Q: What is the target, and where does the binder sit on it?

A: It is a bacterial DUF302 domain-containing protein. The binder, a nanobody, is modelled against its C-terminal helix and a strand and loop near its N-terminus. The structures and all changes in binding described here come from computation rather than experiment.

Q: Here is the target: MSQTDPAYGYTTHLPGIPFAEARTRVTDALKAQGFGVLTEIDVTATLKAKLDKDFRQYVILGACNPALAFKALSAELGIGLMLPCNVCVWEEEGGSVVSIVKPSAMFQVVQSEALDEVMRDADARLQQALTQVAAR

And the starting nanobody: QLQLVESGGGLVQPGGSLRLSCEASGSGFSIQAMAWYRQAPGKQRELVAWIGTIGIAGYADSVKGRFTISRDNAKNTVYLQMNSLRPEDTAIYYCAALAGKGNTFDLHWGKGTPVTVSS

Structure prediction before any mutation:
Amino acid sequence: MSQTDPAYGYTTHLPGIPFAEARTRVTDALKAQGFGVLTEIDVTATLKAKLDKDFRQYVILGACNPALAFKALSAELGIGLMLPCNVCVWEEEGGSVVSIVKPSAMFQVVQSEALDEVMRDADARLQQALTQVAAR
Amino acid sequence: QLQLVESGGGLVQPGGSLRLSCEASGSGFSIQAMAWYRQAPGKQRELVAWIGTIGIAGYADSVKGRFTISRDNAKNTVYLQMNSLRPEDTAIYYCAALAGKGNTFDLHWGKGTPVTVSS
């Protein structure tokens, strides 16, 4: 019965919106909040190339706000294990899905006041990026 | 269903002020970012201001310094204080909330409240 969107992400469904458009919407919305896409994993192509398995259109985007990343890494070099902010776009029947990692889920094993400020700022900006994706 | 009800719109002279309110109601919704959008006749709807759950906010360049967004989480209400209003601020103002009952979040819209700035 129920499909469960991840508790560790902000997820929205975009009925009638093709994968390529959803990817563009999220990239534009992230940019408006200061997040550039630094890395990309084309899961569909990778699974086909490595395993000869067909998979729905699925991309993992590594989004980075350089000012926030600088503050986080300056506070704790090891936080790089939890960076960049992953954003997933995938195809589903009748539309697309955008899911953005919650910074609180990324940082829940970290005990740093400086990282708390970065986490809260990133969280607010990523929520607004998802709002903008859904508004279009 | 999450309901968003705007109030506070109206007719105002240039240089005047208005305060818009939007109350969200609906059992079981987790309400995240809230925002005000506006749409003038013949134009696309545009973001005016947004605010996260802990008060971090952002503004469109055209309203910075004149508009202030705030929220009362206990009342699930967002406010837009609009000062130094100009004729170009004339639009229907829409409240929006990013909200969901589980792990899925959708954007919910109010019906809008008209604002007219005219001498």

Numbering runs sequentially along each chain, without an antibody scheme. What does the binder mutation T104A do?

A: It is predicted to destabilize the complex greatly. Thr104, in CDR3, hydrogen-bonds to Asp5 in the target's loop. Alanine lacks the hydroxyl for that bond, a likely cause, though the variant cannot be placed reliably.

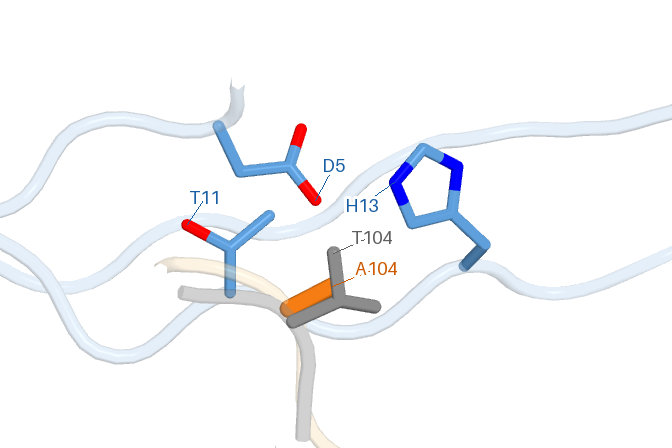
T104A laid onto the earlier pose, with the old side chain gray, the new one orange, and target Asp5, Thr11 and His13 blue. The close-ups each come from a single predicted structure, whose polar contacts are dashed; a bond that most other predictions lack is treated as absent in the text.

Q: What about W50Q, in CDR2?

A: That variant is predicted to bind more weakly, so the starting design stays. Trp50 lies against target Gln33, Ala124, Arg125 and Gln128. Glutamine probably cannot cover what the broad ring does, but its placement is uncertain.

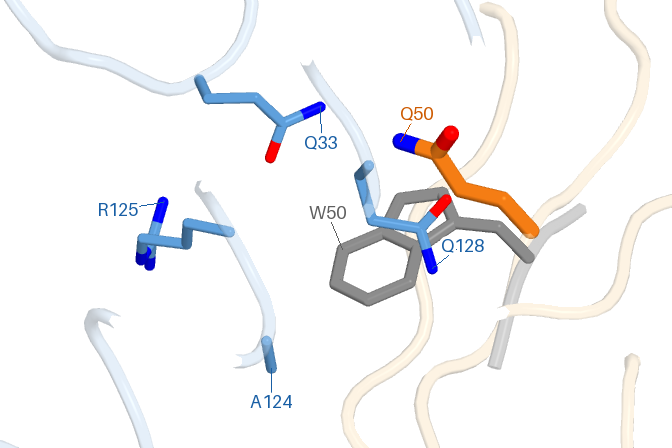
W50Q with target Gln33, Ala124, Arg125 and Gln128.

Q: And Q32E, in CDR1?

A: This mutation is predicted to stabilize the complex, giving the best design so far. Like glutamine, Glu32 hydrogen-bonds to and rests against Gln127 on the target's helix. Elsewhere, binder Phe105 gains contact with target Lys102. The added negative charge may help, but the unchanged local contacts do not explain the gain.

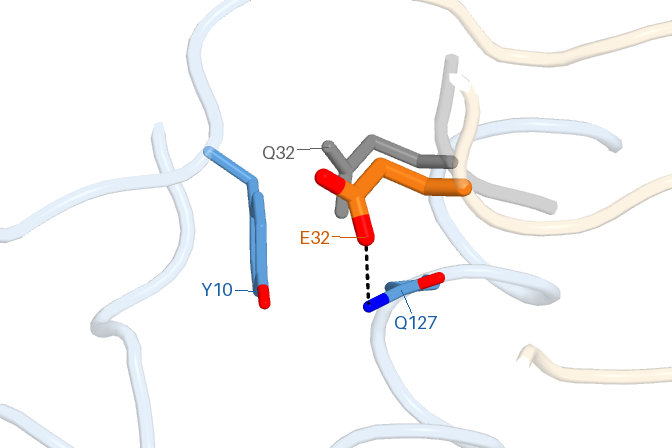
Q32E with target Tyr10 and Gln127.

Q: With Glu32 in place, what does L98I do?

A: Much weaker binding is predicted, and leucine stays. Leu98, in CDR3, nestles against target Gln127 and Leu130. Isoleucine is the same size but branches nearer the backbone, which may spoil the fit; there is no dependable pose to confirm this.

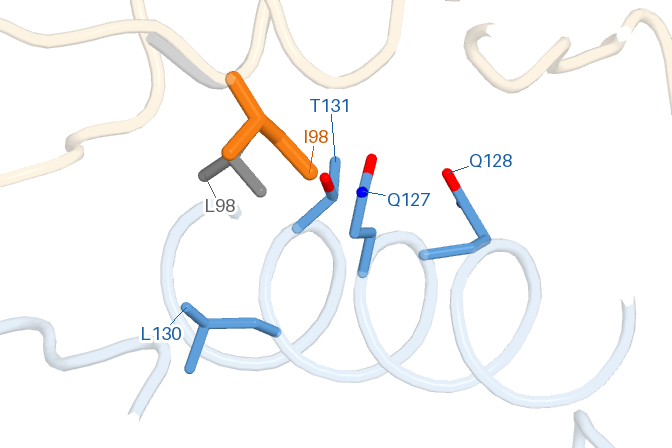
L98I laid onto the earlier pose, with target Gln127, Gln128, Leu130 and Thr131.

Q: How does T104A fare alongside Glu32?

A: Again it is predicted to destabilize the complex severely. The hydroxyl that bonds to target Asp5 is gone, and the variant's position is unresolved. Thr104 is retained.

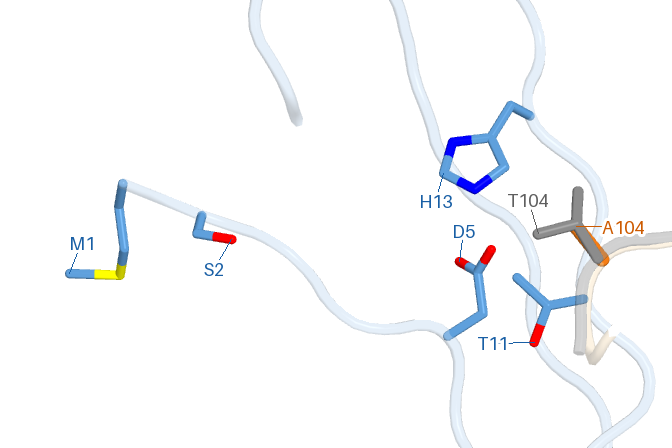
T104A with target Met1, Ser2, Asp5, Thr11 and His13.

Q: What happens next door, with F105Y?

A: The variant is predicted to bind more tightly and becomes the best design so far. Phe105 touches target Tyr10 and Lys102, while its backbone hydrogen-bonds to Thr12 and the backbone of Thr11 in the target's strand. Tyr105 keeps all this and adds a hydrogen bond to Lys102, presumably through its hydroxyl, which may account for the gain in this setting.

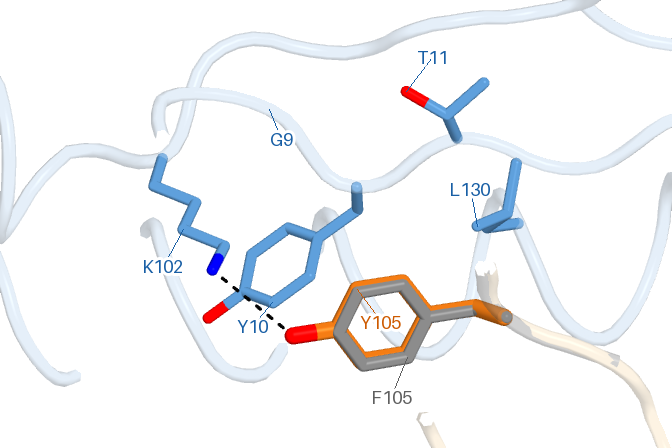
F105Y with target Gly9, Tyr10, Thr11, Lys102 and Leu130.

Q: Building on Glu32 and Tyr105, what about L107F?

A: It is predicted to destabilize the complex strongly and is dropped. Either CDR3 side chain contacts Thr131, Ala134 and Ala135 at the end of the target's helix. However, the binder's framework residue Tyr37 loses its hydrogen bond to target Gln132 and its contact with Ala135. The bulkier ring may disturb the neighboring fit.

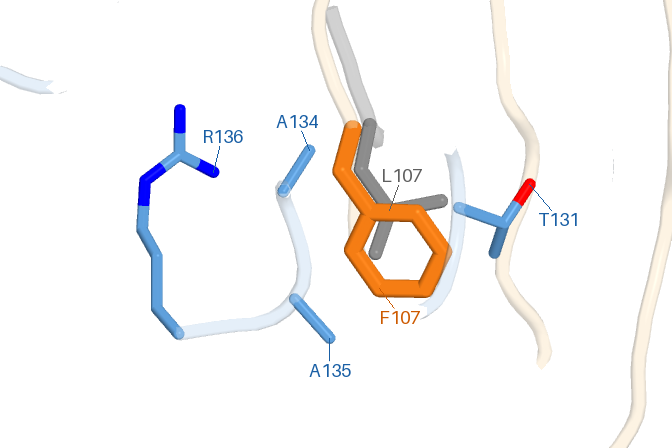
L107F with target Thr131, Ala134, Ala135 and Arg136.

Q: And W50Q in the current design?

A: Weaker binding is predicted here too, so Trp50 stays. Gln50 touches and hydrogen-bonds to target Gln128 but gives up the ring's other contacts, and binder Tyr37 loses its bond to target Gln132. A new polar bond apparently cannot replace broad packing.

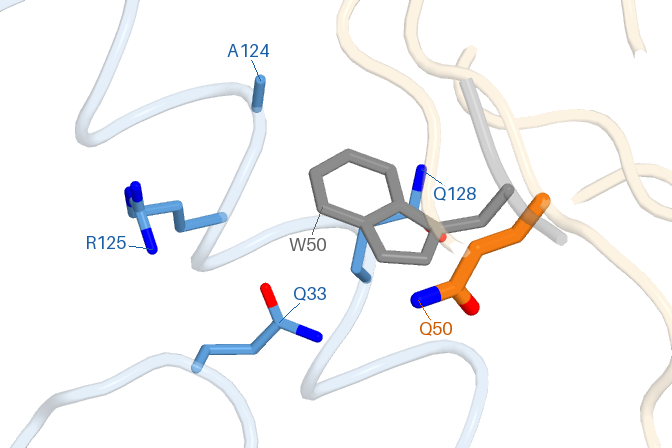
W50Q beside target Gln33, Ala124, Arg125 and Gln128.

Q: What does D106Q do?

A: Predicted binding is essentially unchanged, and Asp106 stays. Both side chains at this CDR3 position only graze target Thr12, which may be why removing the charge matters little.

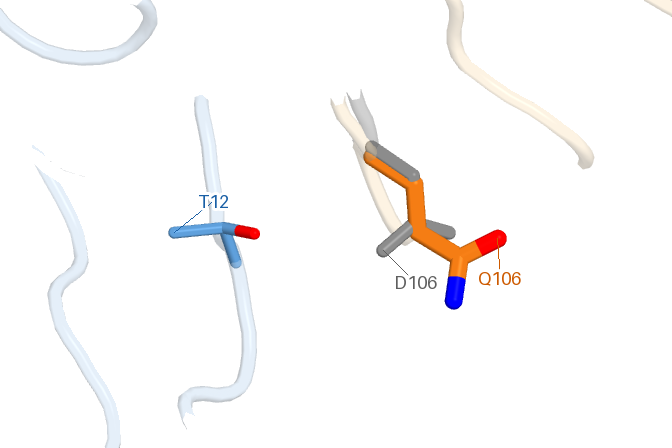
D106Q with target Thr12.

Q: What about E32N?

A: It is predicted to bind about as tightly, so Glu32 remains. The shorter Asn32 still rests against target Gln127 but loses the hydrogen bond. Neither that bond nor the negative charge therefore seems essential.

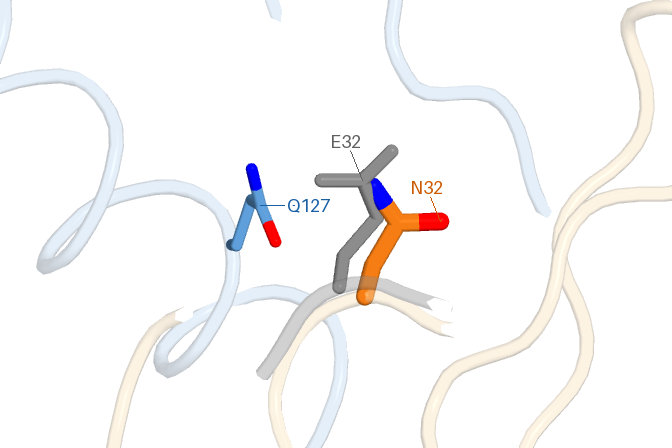
E32N with target Gln127.

Q: How does L98Q fare?

A: This step is predicted to destabilize the complex greatly and is not kept. Where leucine sits snugly against target Gln127 and Leu130, glutamine merely brushes them and Thr131. A polar amide seems a poor substitute for that nonpolar packing.

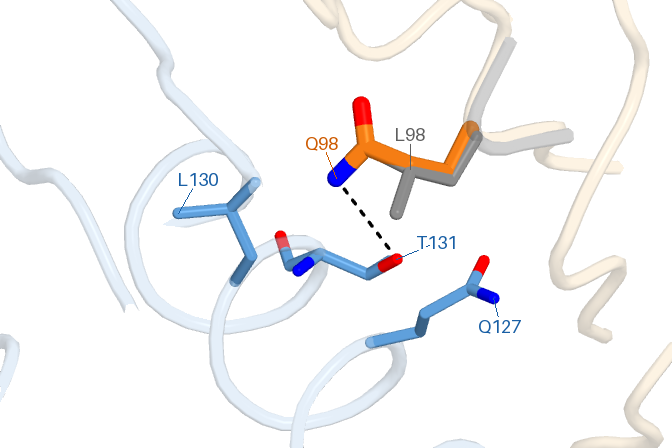
L98Q with target Gln127, Leu130 and Thr131.

Q: And E32L?

A: The variant is predicted to bind more weakly and is set aside. Leu32 contacts target Tyr10 and Gln127 without glutamate's hydrogen bond. Binder Tyr37 also loses its bond to target Gln132, and binder Tyr105 loses both its bond and its packing with target Lys102. Since asparagine is tolerated without bonding to Gln127, these wider losses or leucine's nonpolar character are likelier causes.

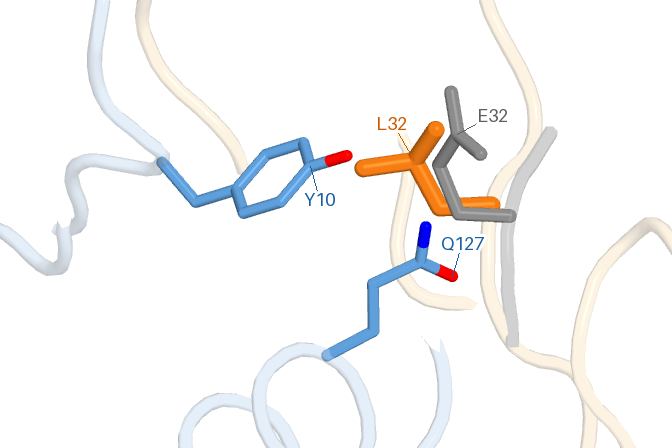
E32L with target Tyr10 and Gln127.

Q: What does L98I do now that Tyr105 is present?

A: It is again predicted to bind far more weakly, so Leu98 stays. Ile98 touches target Leu130 but loses Gln127. Binder Tyr105 gains contact with that same Leu130, while binder Tyr37 loses its bond to target Gln132. Together with L98Q, this suggests that the position needs leucine's shape as well as its hydrophobicity.

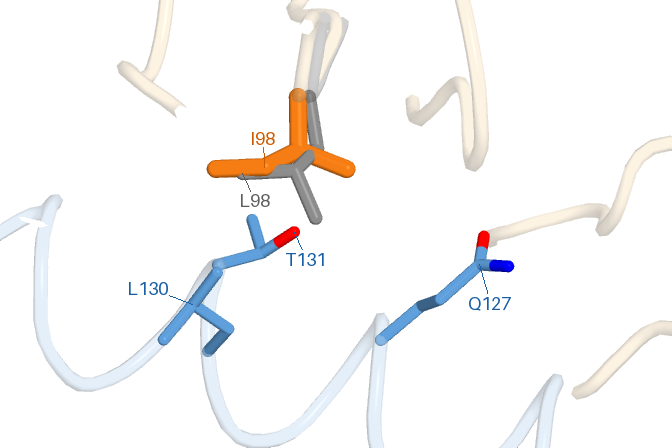
L98I with target Gln127, Leu130 and Thr131.

Q: What about A33N, in CDR1?

A: It is predicted to stabilize the complex, and joins Glu32 and Tyr105 in the best design so far. Here Ala33 offers only a hydrogen bond from its backbone to target Gln127. Asn33 keeps that, packs against Gln127 and hydrogen-bonds to the backbone of target Ala124. Its short amide plausibly anchors the loop to the helix in a way a methyl group cannot.

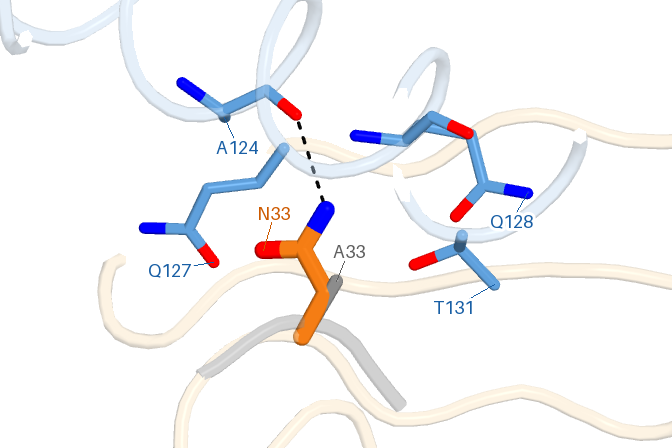
A33N with target Ala124, Gln127, Gln128 and Thr131.

Q: From there, what does I54W do?

A: Little change in binding is predicted, and Ile54 stays. Either residue at this CDR2 position leans on target Arg120, which binder Ile56 now also touches. Meanwhile, binder Tyr37 loses contact with target Thr131 and Ala135, and binder Arg45 loses its hydrogen bond to the Ala135 backbone. The gains and losses may offset each other.

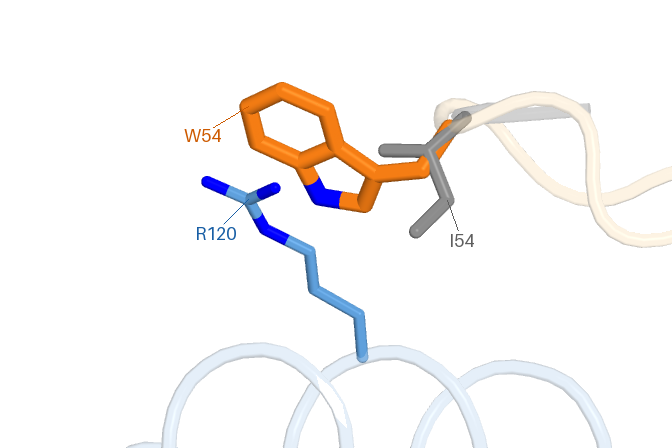
I54W with target Arg120.

Q: And going back to phenylalanine, with Y105F?

A: The complex is predicted to be about as stable, and Tyr105 is retained. Phe105 loses the packing and hydrogen bond with target Lys102 but preserves the contacts with Tyr10, Thr11 and Thr12. Tyrosine's earlier advantage does not show with Asn33 present, and the contacts do not say why.

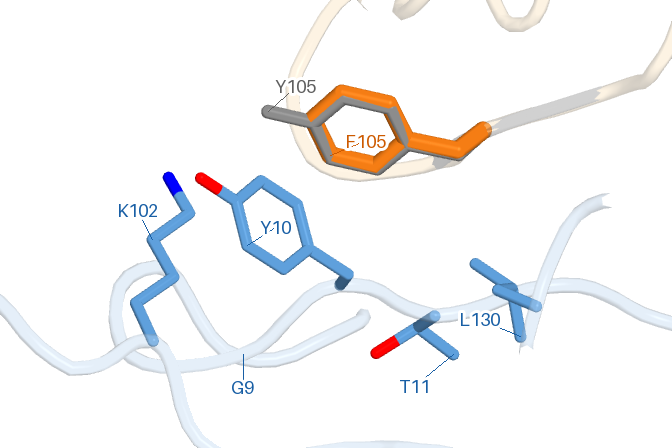
Y105F with target Gly9, Tyr10, Thr11, Lys102 and Leu130.

Q: What about I56K, in CDR2?

A: Predicted binding stays about level, so the mutation is not carried forward. Lys56 keeps isoleucine's packing against target Asp121 and Ala124 and forms a salt bridge with Asp121, but it also approaches the positive charge of target Arg125. Binder Tyr37 loses contact with target Thr131, and binder Arg45 its bond to target Ala135. Repulsion and these losses may cancel the salt bridge's benefit.

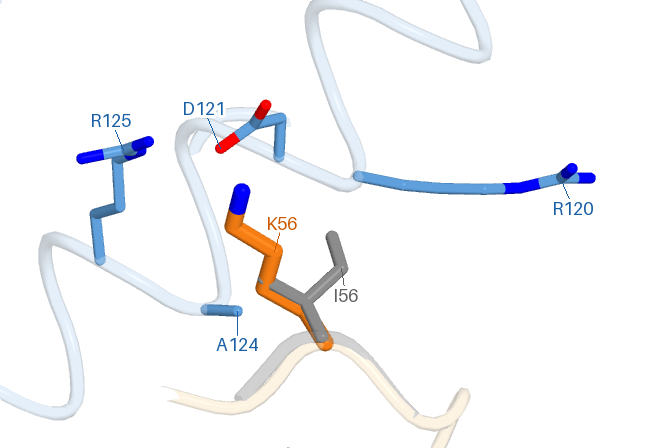
I56K with target Arg120, Asp121, Ala124 and Arg125.

Q: Which design comes out best overall?

A: The one carrying Q32E, A33N and F105Y. It is predicted to bind far more tightly than the start, and its interface is modelled with confidence.

Its sequence is: QLQLVESGGGLVQPGGSLRLSCEASGSGFSIENMAWYRQAPGKQRELVAWIGTIGIAGYADSVKGRFTISRDNAKNTVYLQMNSLRPEDTAIYYCAALAGKGNTYDLHWGKGTPVTVSS

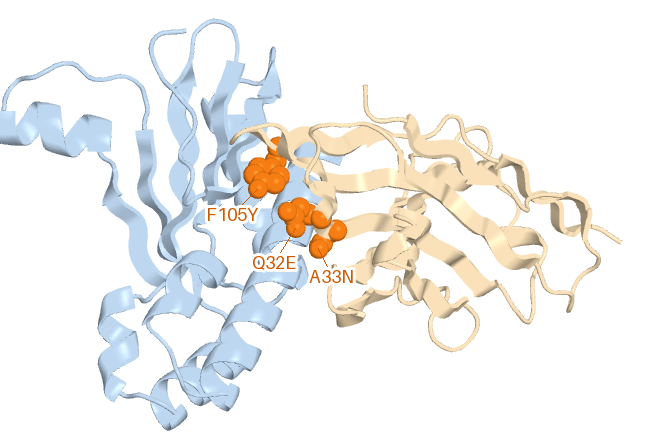
The final complex, with the target pale blue, the binder pale orange and the side chains that differ from the start as orange spheres.

Q: So what does this target want from a binder?

A: Along the target's helix, the predictions favor well-fitted hydrophobic side chains: the broad ring of binder Trp50, and leucines at 98 and 107. Around target Gln127 they favor polar CDR1 residues, with glutamate or asparagine at 32 and asparagine at 33. Near the target's N-terminus, they favor the hydroxyl of binder Thr104 facing target Asp5, and an aromatic residue at 105 whose backbone pairs with the strand, tyrosine doing at least as well as phenylalanine.

Binder positions 54, 56 and 106 tolerate the mutations tried, without predicted gain. The predictions argue against alanine at 104, glutamine at 50, isoleucine or glutamine at 98, phenylalanine at 107 and leucine at 32. Several of those variants also lose the hydrogen bond from binder Tyr37 to target Gln132, so that framework contact appears worth preserving.